An antibody Fv against a DUF3144 domain-containing protein

The surface this antibody covers on its target, a DUF3144 domain-containing protein, consists mainly of one face of a helix and the loop leading into it. Acidic and basic side chains lie there beside exposed hydrocarbon. All structures here are computed, as is the direction of every change in binding, and none has been checked by experiment.

Target: MSDAEQHKYCTNKFIELANQLKGENIDTTLISGALMTASGIYSTYVAAGNDGALEPSGVEKVVTLYRRTLEHHQKVKRSQLEGASAGEGDGGQWSGTES

Starting antibody: VH: QVQLQQSGADLVRPGASVKLSCTASGFTFTDYLMHWVKQRPEQGLEWIGRINPSSGNTKYAPKFQDKATLTADTSSNTAYLQLSSLTSEDTAVYYCGRDHLDVSWGQGTTLTVSS VL: DIVMTQSQKLMSTSVGDRVSITCKASQIVYDFLAWYQQKPGQSPKPLIYLADERDTGVPDRFTGSGSGTDFTLTINNVQSDDLADYFCLQNFHTPLTFGAGTKLELK

Predicted structure:
């Protein structure tokens, strides 16, 4: 399995877990925040080990990766919306979101 | 303006030790990991190790574990690479680098080990 | 250790050509890939960081692309001043690791 396939597999497993938590009636905004926290904890572990911490530039590298990932996902979502007849459905739950 | 000013070329005899310096300006020295690399025409660029200037914590490539010592002086914003028990294999150009989204390199220090 | 592979060691070109230099990482490095230009007797000059961001003063004819493991430096309208060694660097994990370089020379 390539790194890309393994990355996709891991991402899907995390989404499956998030959906299980949603099925336990945990609020999705709480689940979203928890995923971000878990990512920060694990990124610190990968870069600095169990007993280490990131220096300020290392924090910036992690934040930059997340920003680029999130921005890419918005481009994908915008492309999907332009290609589809969008109903008003049950769009995002956060104030200020569009769907 | 990020600048890394490295010490001048050095000619030393086998068996000696040398301490190369890299003085930083234009950024907060303690916020960034500082790397050292060795360049020889046949071997390309080899990572020696890095230091966190704020804590003094170091990590070395196994090949350089017994050859190199990295230190940093936060009062002078200077990183140091000490090379011990010099042999002709240590003849190279040595670069320091500040690790961020990019890696900013110093101008290099040529070390020549000759009898 | 993450191995960075530049499959072409030497590329011959002509002024005005378009050249693509590739770099492949043995493990995912996301966007933490940089490109450098080096001429004999000189230190490496930064060209690209974060896979596709040009460093200050780098002409628009240099572009970086790719993410993850597969990266490309493209030089459009090659100038005689562009004849040099080009290598990639990943700064995602220590040790920092470098491609062996691709030398660009005139036909």
């Amino acid at each position: 399995m390539s790194d890309a396939e393994q990355h996709k597999y891991c991402t899907n497993k995390f989404i499956e877990l998030a959906n299980q938590l949603k099925g336990e009636n945990i609020d999705t905004t709480l689940i979203s925040g928890a995923l971000m926290t878990a990512s920060g904890i694990y990124s610190t572990y990968v870069a600095a080990g169990n007993d280490g911490a990131l220096e300020p530039s290392g924090v910036e590298k992690v934040v930059t990766l997340y920003r680029r990932t999130l921005e890419h996902h918005q481009k994908v979502k915008r492309s999907q919306l332009e290609g589809a007849s969008a109903g008003e459905g049950d769009g995002g739950q956060w104030s200020g979101t569009e769907s | 303006q990020v600048q890394l000013q490295q010490s001048g070329a050095d000619l030393v005899r086998p068996g000696a030790s040398v301490k190369l310096s890299c003085t930083a300006s234009g950024f907060t020295f303690t916020d960034y990991l500082m790397h050292w690399v060795k360049q020889r025409p046949e071997q390309g660029l080899e990572w020696i190790g890095r230091i966190n200037p704020s804590s003094g914590n170091t990590k070395y490539a196994p090949k350089f574990q017994d050859k190199a010592t990295l230190t940093a002086d936060t009062s002078s914003n200077t990183a140091y690479l000490q090379l011990s028990s010099l042999t002709s294999e240590d003849t190279a150009v040595y670069y320091c680098g500040r690790d961020h989204l990019d890696v900013s390199w110093g101008q290099g220090t040529t070390l020549t080990v000759s009898s | 250790d993450i191995v960075m592979t530049q499959s072409q060691k030497l590329m011959s070109t002509s002024v005005g050509d378009r050249v693509s230099i590739t770099c492949k990482a043995s493990q995912i490095v996301y966007d933490f890939l940089a490109w450098y230009q080096q001429k004999p007797g000189q230190s490496p000059k930064p060209l690209i960081y974060l896979a596709d961001e040009r460093d200050t003063g780098v002409p628009d004819r240099f572009t970086g692309s790719g993410s993850g493991t597969d990266f490309t430096l493209t030089i459009n309208n090659v100038q005689s001043d562009d004849l040099a060694d080009y290598f990639c660097l990943q700064n995602f994990h220590t040790p920092l690791t470098f491609g062996a370089g691709t030398k660009l020379e005139l036909k």

Numbering runs sequentially along each chain. In the starting model, the heavy chain covers target E55 through T64, while the light chain meets K61, T64, L65 and R68 and reaches D3 and H7. Each step edits the running best and is compared with it.

1. Heavy-chain Y32→H changes a CDR-H1 tyrosine that rests against target S57. The predicted effect is positive, and the edit enters the running best. Histidine touches the same serine. A smaller polar ring may suit the start of the helix, but the contacts do not explain the gain.

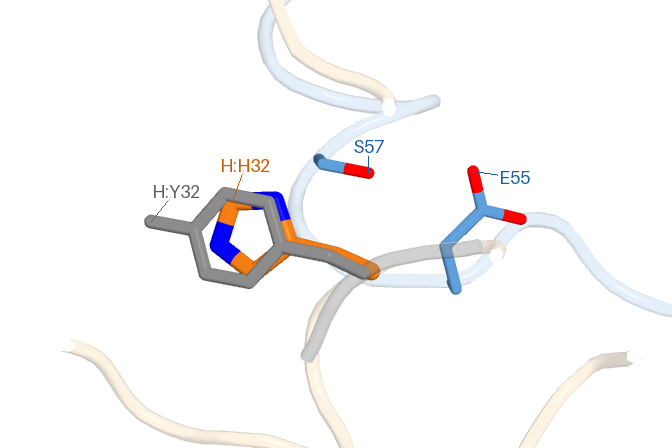
Heavy-chain Y32→H beside target E55 and S57, with the old side chain gray, the new one orange and target residues blue. The close-ups each come from a single predicted structure, whose polar contacts are dashed; the text counts only contacts that most of the models share.

2. Light-chain T94→Q lengthens a CDR-L3 residue that has no lasting contact with the target. The predicted effect is neutral, and the edit is set aside. Glutamine finds no steady partner in this setting either.

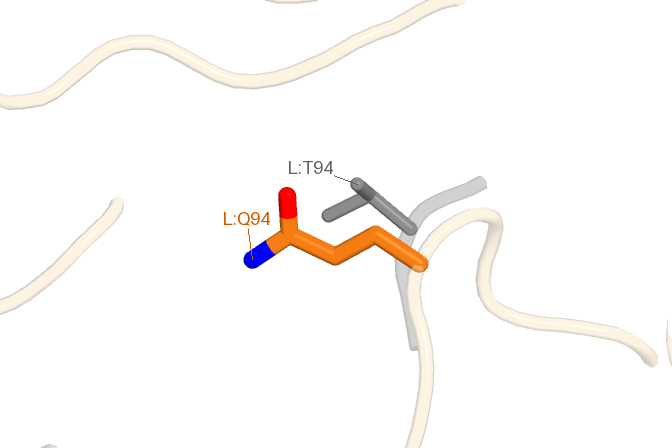
Light-chain T94→Q, with no target residue near enough to draw.

3. Light-chain Y30→L, L50→E and D52→L come together. Y30 lies against target H7 and L65, L50 against T64 and R68, and D52 forms a salt bridge with R68. The variant greatly underperforms in silico and is dropped. Its placement on the target is uncertain. Losing both nonpolar contact and a partner for the arginine could be responsible.

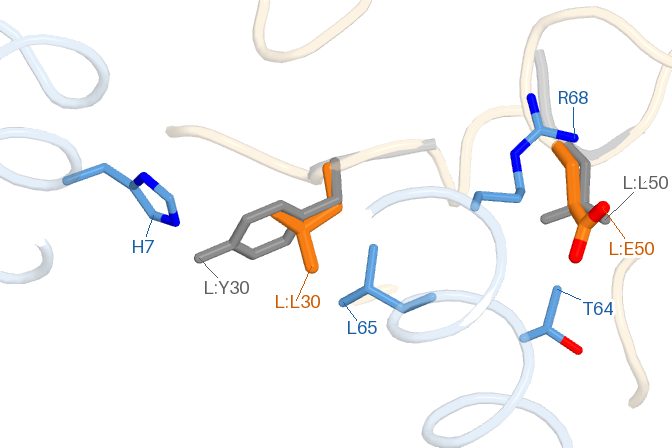
Light-chain L50→E and Y30→L, overlaid on the earlier pose, near target H7, T64, L65 and R68.

4. Heavy-chain D99→N and light-chain D31→I replace aspartates paired with target K61 and R68, respectively. The result is a far poorer predicted binder and is discarded. No reliable complex emerges, plausibly because both basic target residues lose a countercharge at once.

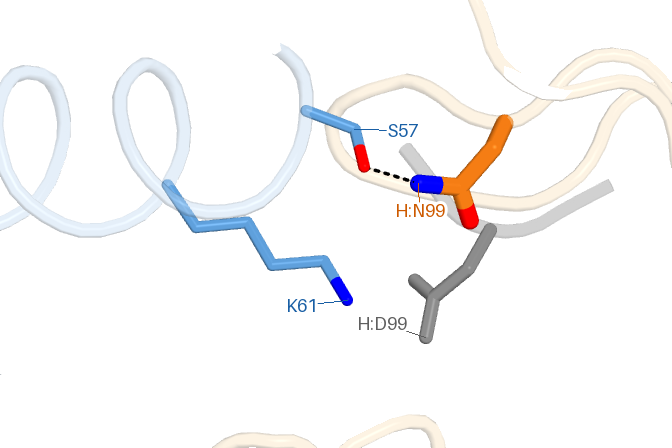
Heavy-chain D99→N near target S57 and K61.

5. Heavy-chain L33→G alters a CDR-H1 leucine that leans on target E55. The predicted effect is strongly negative, so leucine stays. This edit alone leaves the binding arrangement unresolved. Glycine offers no side chain to lie along the glutamate and may also loosen the loop.

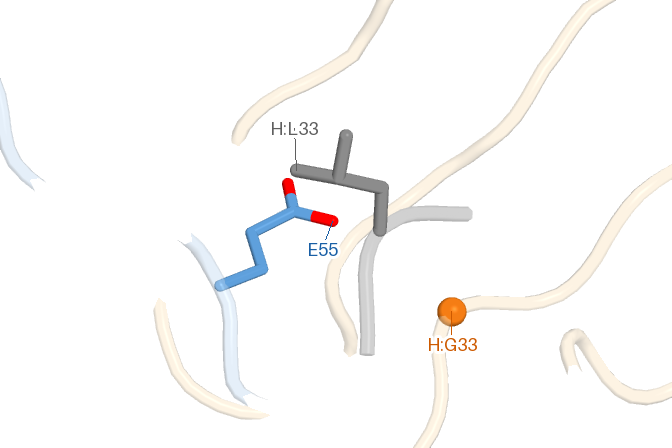
Heavy-chain L33→G beside target E55.

6. Heavy-chain L101→H accompanies light-chain I28→N and D31→W. L101 touches target K61 and T64, I28 makes a backbone hydrogen bond to D3, and D31 pairs with R68. This design is expected to be a much weaker binder and is not kept. Its contacts cannot be assigned with confidence. Rings may fit poorly where leucine and aspartate sat, though no single edit can be blamed.

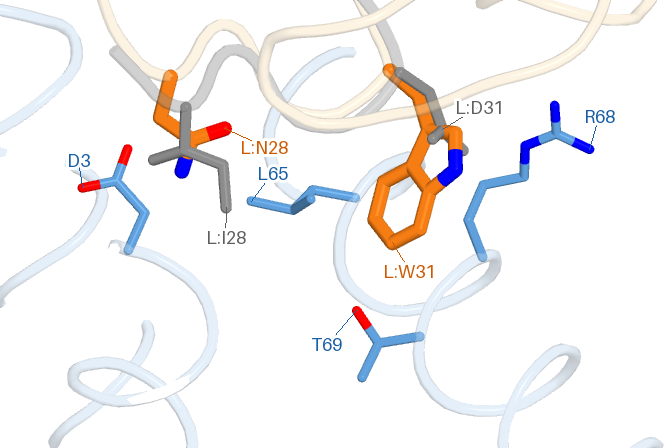
Light-chain D31→W and I28→N with target D3, L65, R68 and T69.

7. Light-chain H93→Y and P95→Q change CDR-L3, where H93 grazes target V46 and P95 has no steady partner. Predicted binding is about the same, and the running best stands. Neither new side chain engages the target consistently, which fits that result.

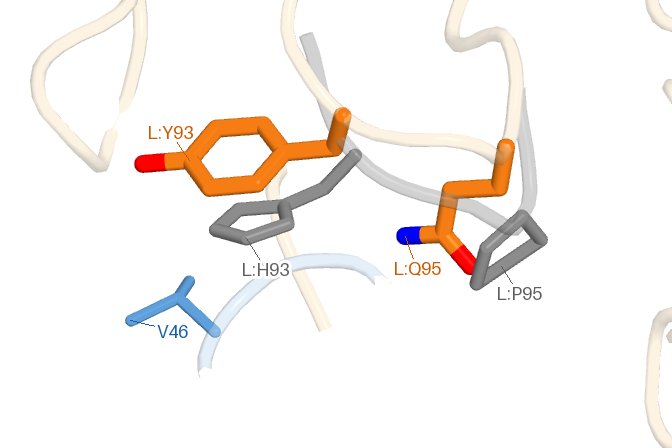
Light-chain H93→Y and P95→Q near target V46.

8. Heavy-chain D31→T joins light-chain Y30→N and E53→K. The aspartate touches target P56 and hydrogen-bonds through its backbone to S57, Y30 covers H7 and L65, and E53 pairs with R68. In silico the combination underperforms badly and is abandoned. The model settles on no dependable placement. Lysine may repel the target arginine, and asparagine offers little to a leucine.

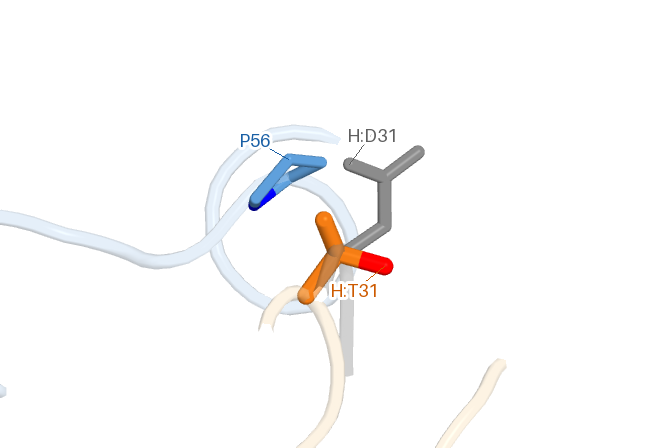
Heavy-chain D31→T beside target P56.

9. Heavy-chain L101→I and light-chain D52→K alter the leucine on target K61 and T64 and an aspartate paired with R68. A much weaker binder is expected, and neither edit is retained. The new geometry is uncertain. Charge reversal beside the arginine is a likely cause, although isoleucine's branching could also disturb CDR-H3.

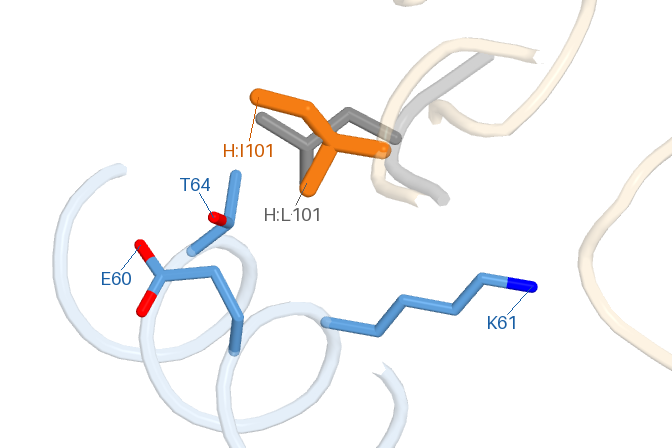
Heavy-chain L101→I near target E60, K61 and T64.

10. Heavy-chain L33→I and D99→N come with light-chain F32→D. L33 touches target E55, D99 pairs with K61, and F32 lies on K61 and L65. The variant performs about equally in silico and is not adopted. I33 keeps the E55 contact, N99 only brushes S57 and K61, and D32 now forms the salt bridge to K61. Light-chain F92 gains target L65 as Y30 loses it, and light-chain I28 releases D3. The relocated acid may compensate for D99→N, a substitute that step 4 lacks.

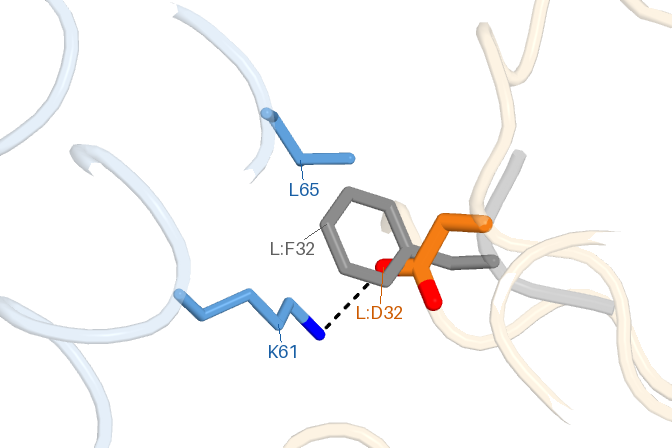
Light-chain F32→D beside target K61 and L65.

11. Light-chain F32→L puts an aliphatic side chain in place of the ring on target K61 and L65. Predicted binding hardly changes, and phenylalanine remains. Leucine reaches both residues, suggesting that aromaticity is dispensable here.

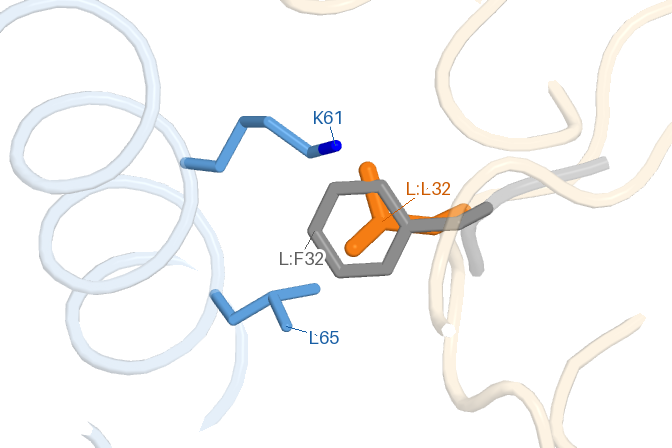
Light-chain F32→L beside target K61 and L65.

12. Heavy-chain L33→K and L101→M combine with light-chain I28→N. L33 meets target E55, L101 meets K61 and T64, and I28 meets D3. The predicted effect is sharply negative, and all are dropped. No trustworthy arrangement shows whether the new lysine reaches the glutamate. The leucines' shape may matter more than a possible charge pair, but the edits are not separated.

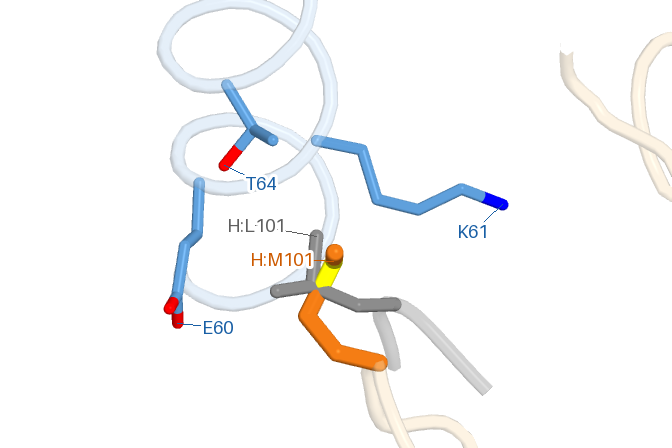
Heavy-chain L101→M, overlaid on the earlier pose, near target E60, K61 and T64.

13. Light-chain Y30→G and N91→D change the ring over target H7 and L65 and a residue whose backbone hydrogen-bonds to K61. This is a far poorer predicted binder, so the running best holds. With the complex ill defined, the cause is conjectural: removing the ring may uncover L65 and slacken CDR-L1.

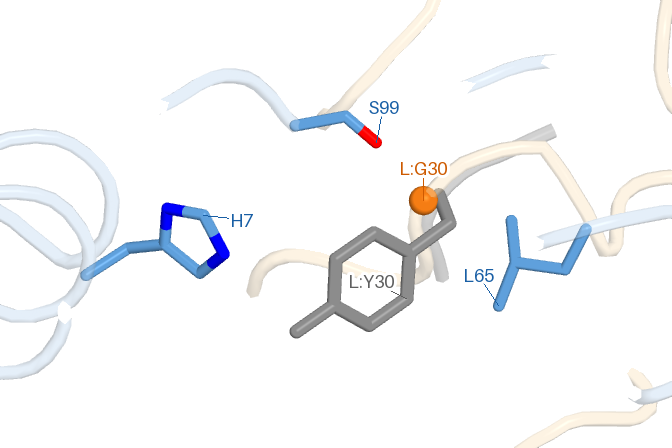
Light-chain Y30→G with target H7, L65 and S99.

14. Heavy-chain L33→M, D99→F and L101→F replace, in order, the contact with target E55, the salt bridge to K61, and the packing on K61 and T64. The design underperforms by a wide margin in silico and is rejected. It cannot be placed reliably. The phenyl rings may crowd the helix while leaving the lysine's charge unanswered.

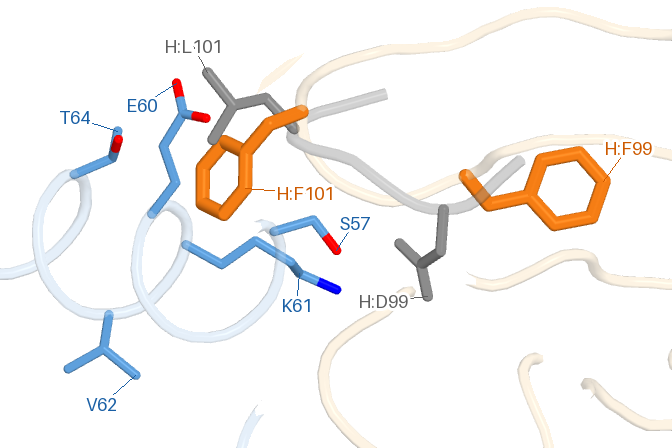
Heavy-chain L101→F and D99→F, overlaid on the earlier pose, near target S57, E60, K61 and T64.

15. Light-chain Y30→F, T94→Q and P95→Q alter the tyrosine on target H7 and L65 and two CDR-L3 residues without steady contacts. The variant outperforms the running best in silico and replaces it. Q94 now lies against target A47 and A48 and hydrogen-bonds to E55, while Q95 stays unengaged. F30 keeps L65 but leaves H7. Elsewhere in the light chain, F92 gains target V46, F32 loses L65, and I28 loses its hydrogen bond to D3. Since T94→Q alone is neutral, removing the neighboring proline may let the glutamine reach the target, though Y30→F could also contribute.

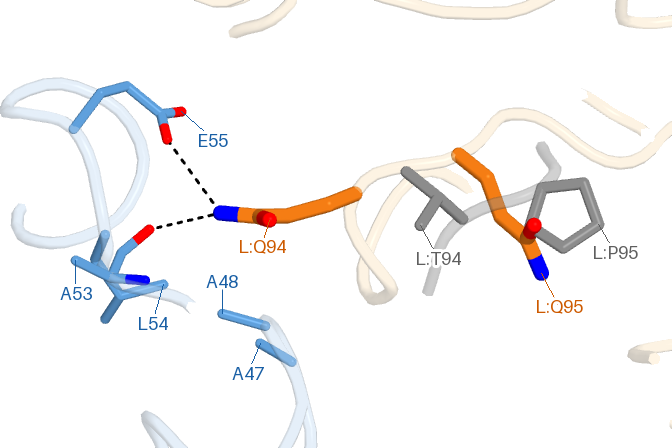
Light-chain T94→Q and P95→Q, with the old binder overlaid on the new pose, near target A47, A48, A53, L54 and E55.

16. Light-chain F32→L and H93→Y change a ring now resting on target K61 and a histidine that skims V46 and A47. The pair yields a better predicted binder and is carried forward. L32 contacts K61 and L65, and Y93 settles on V46. Light-chain D31 and F92 also gain target L65, while Q94 gives up A47. Both edits appeared in neutral steps earlier, so their value probably depends on the changes from step 15.

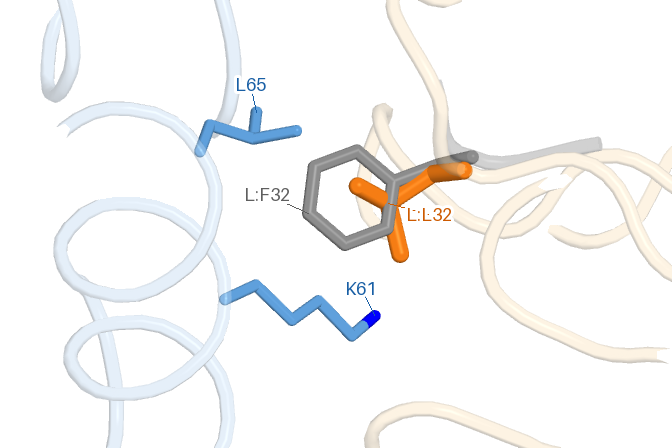
Light-chain F32→L with target K61 and L65.

The design from step 16 is the best overall and is expected to be a much stronger binder than the start, with a confidently modelled interface. It carries heavy-chain Y32→H and light-chain Y30→F, F32→L, H93→Y, T94→Q and P95→Q.

Final antibody: VH: QVQLQQSGADLVRPGASVKLSCTASGFTFTDHLMHWVKQRPEQGLEWIGRINPSSGNTKYAPKFQDKATLTADTSSNTAYLQLSSLTSEDTAVYYCGRDHLDVSWGQGTTLTVSS VL: DIVMTQSQKLMSTSVGDRVSITCKASQIVFDLLAWYQQKPGQSPKPLIYLADERDTGVPDRFTGSGSGTDFTLTINNVQSDDLADYFCLQNFYQQLTFGAGTKLELK

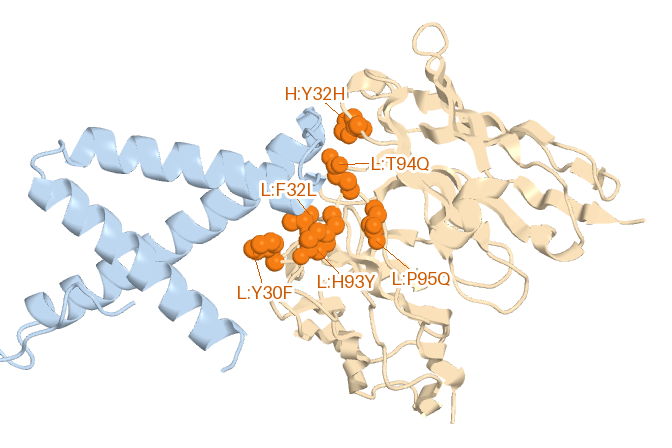
The final complex, with the target pale blue, the binder pale orange and side chains that differ from the start as orange spheres.

Against this target, the predictions favor acids facing the helix's basic residues: light-chain D31, D52 and E53 around target R68, and heavy-chain D99 at K61, although an acid at light-chain position 32 may stand in for the latter. They also favor nonpolar cover, with heavy-chain L33 on target E55, heavy-chain L101 and light-chain L50 on T64, and light-chain F30 and L32 on L65. Heavy-chain D31, H32 and H100 hold the start of the helix, around target S57 and E60.

In light-chain CDR-L3, the favored arrangement places aromatic F92 and Y93 on target V46. Beside them, Q94 hydrogen-bonds to target E55 and the backbone of A53, with glutamine replacing proline at light-chain position 95.

The predictions disfavor glycine at heavy-chain position 33. On the less certain evidence of combined edits, they also argue against removing or reversing the charges around target R68, giving up the ring at light-chain position 30, and replacing heavy-chain L101.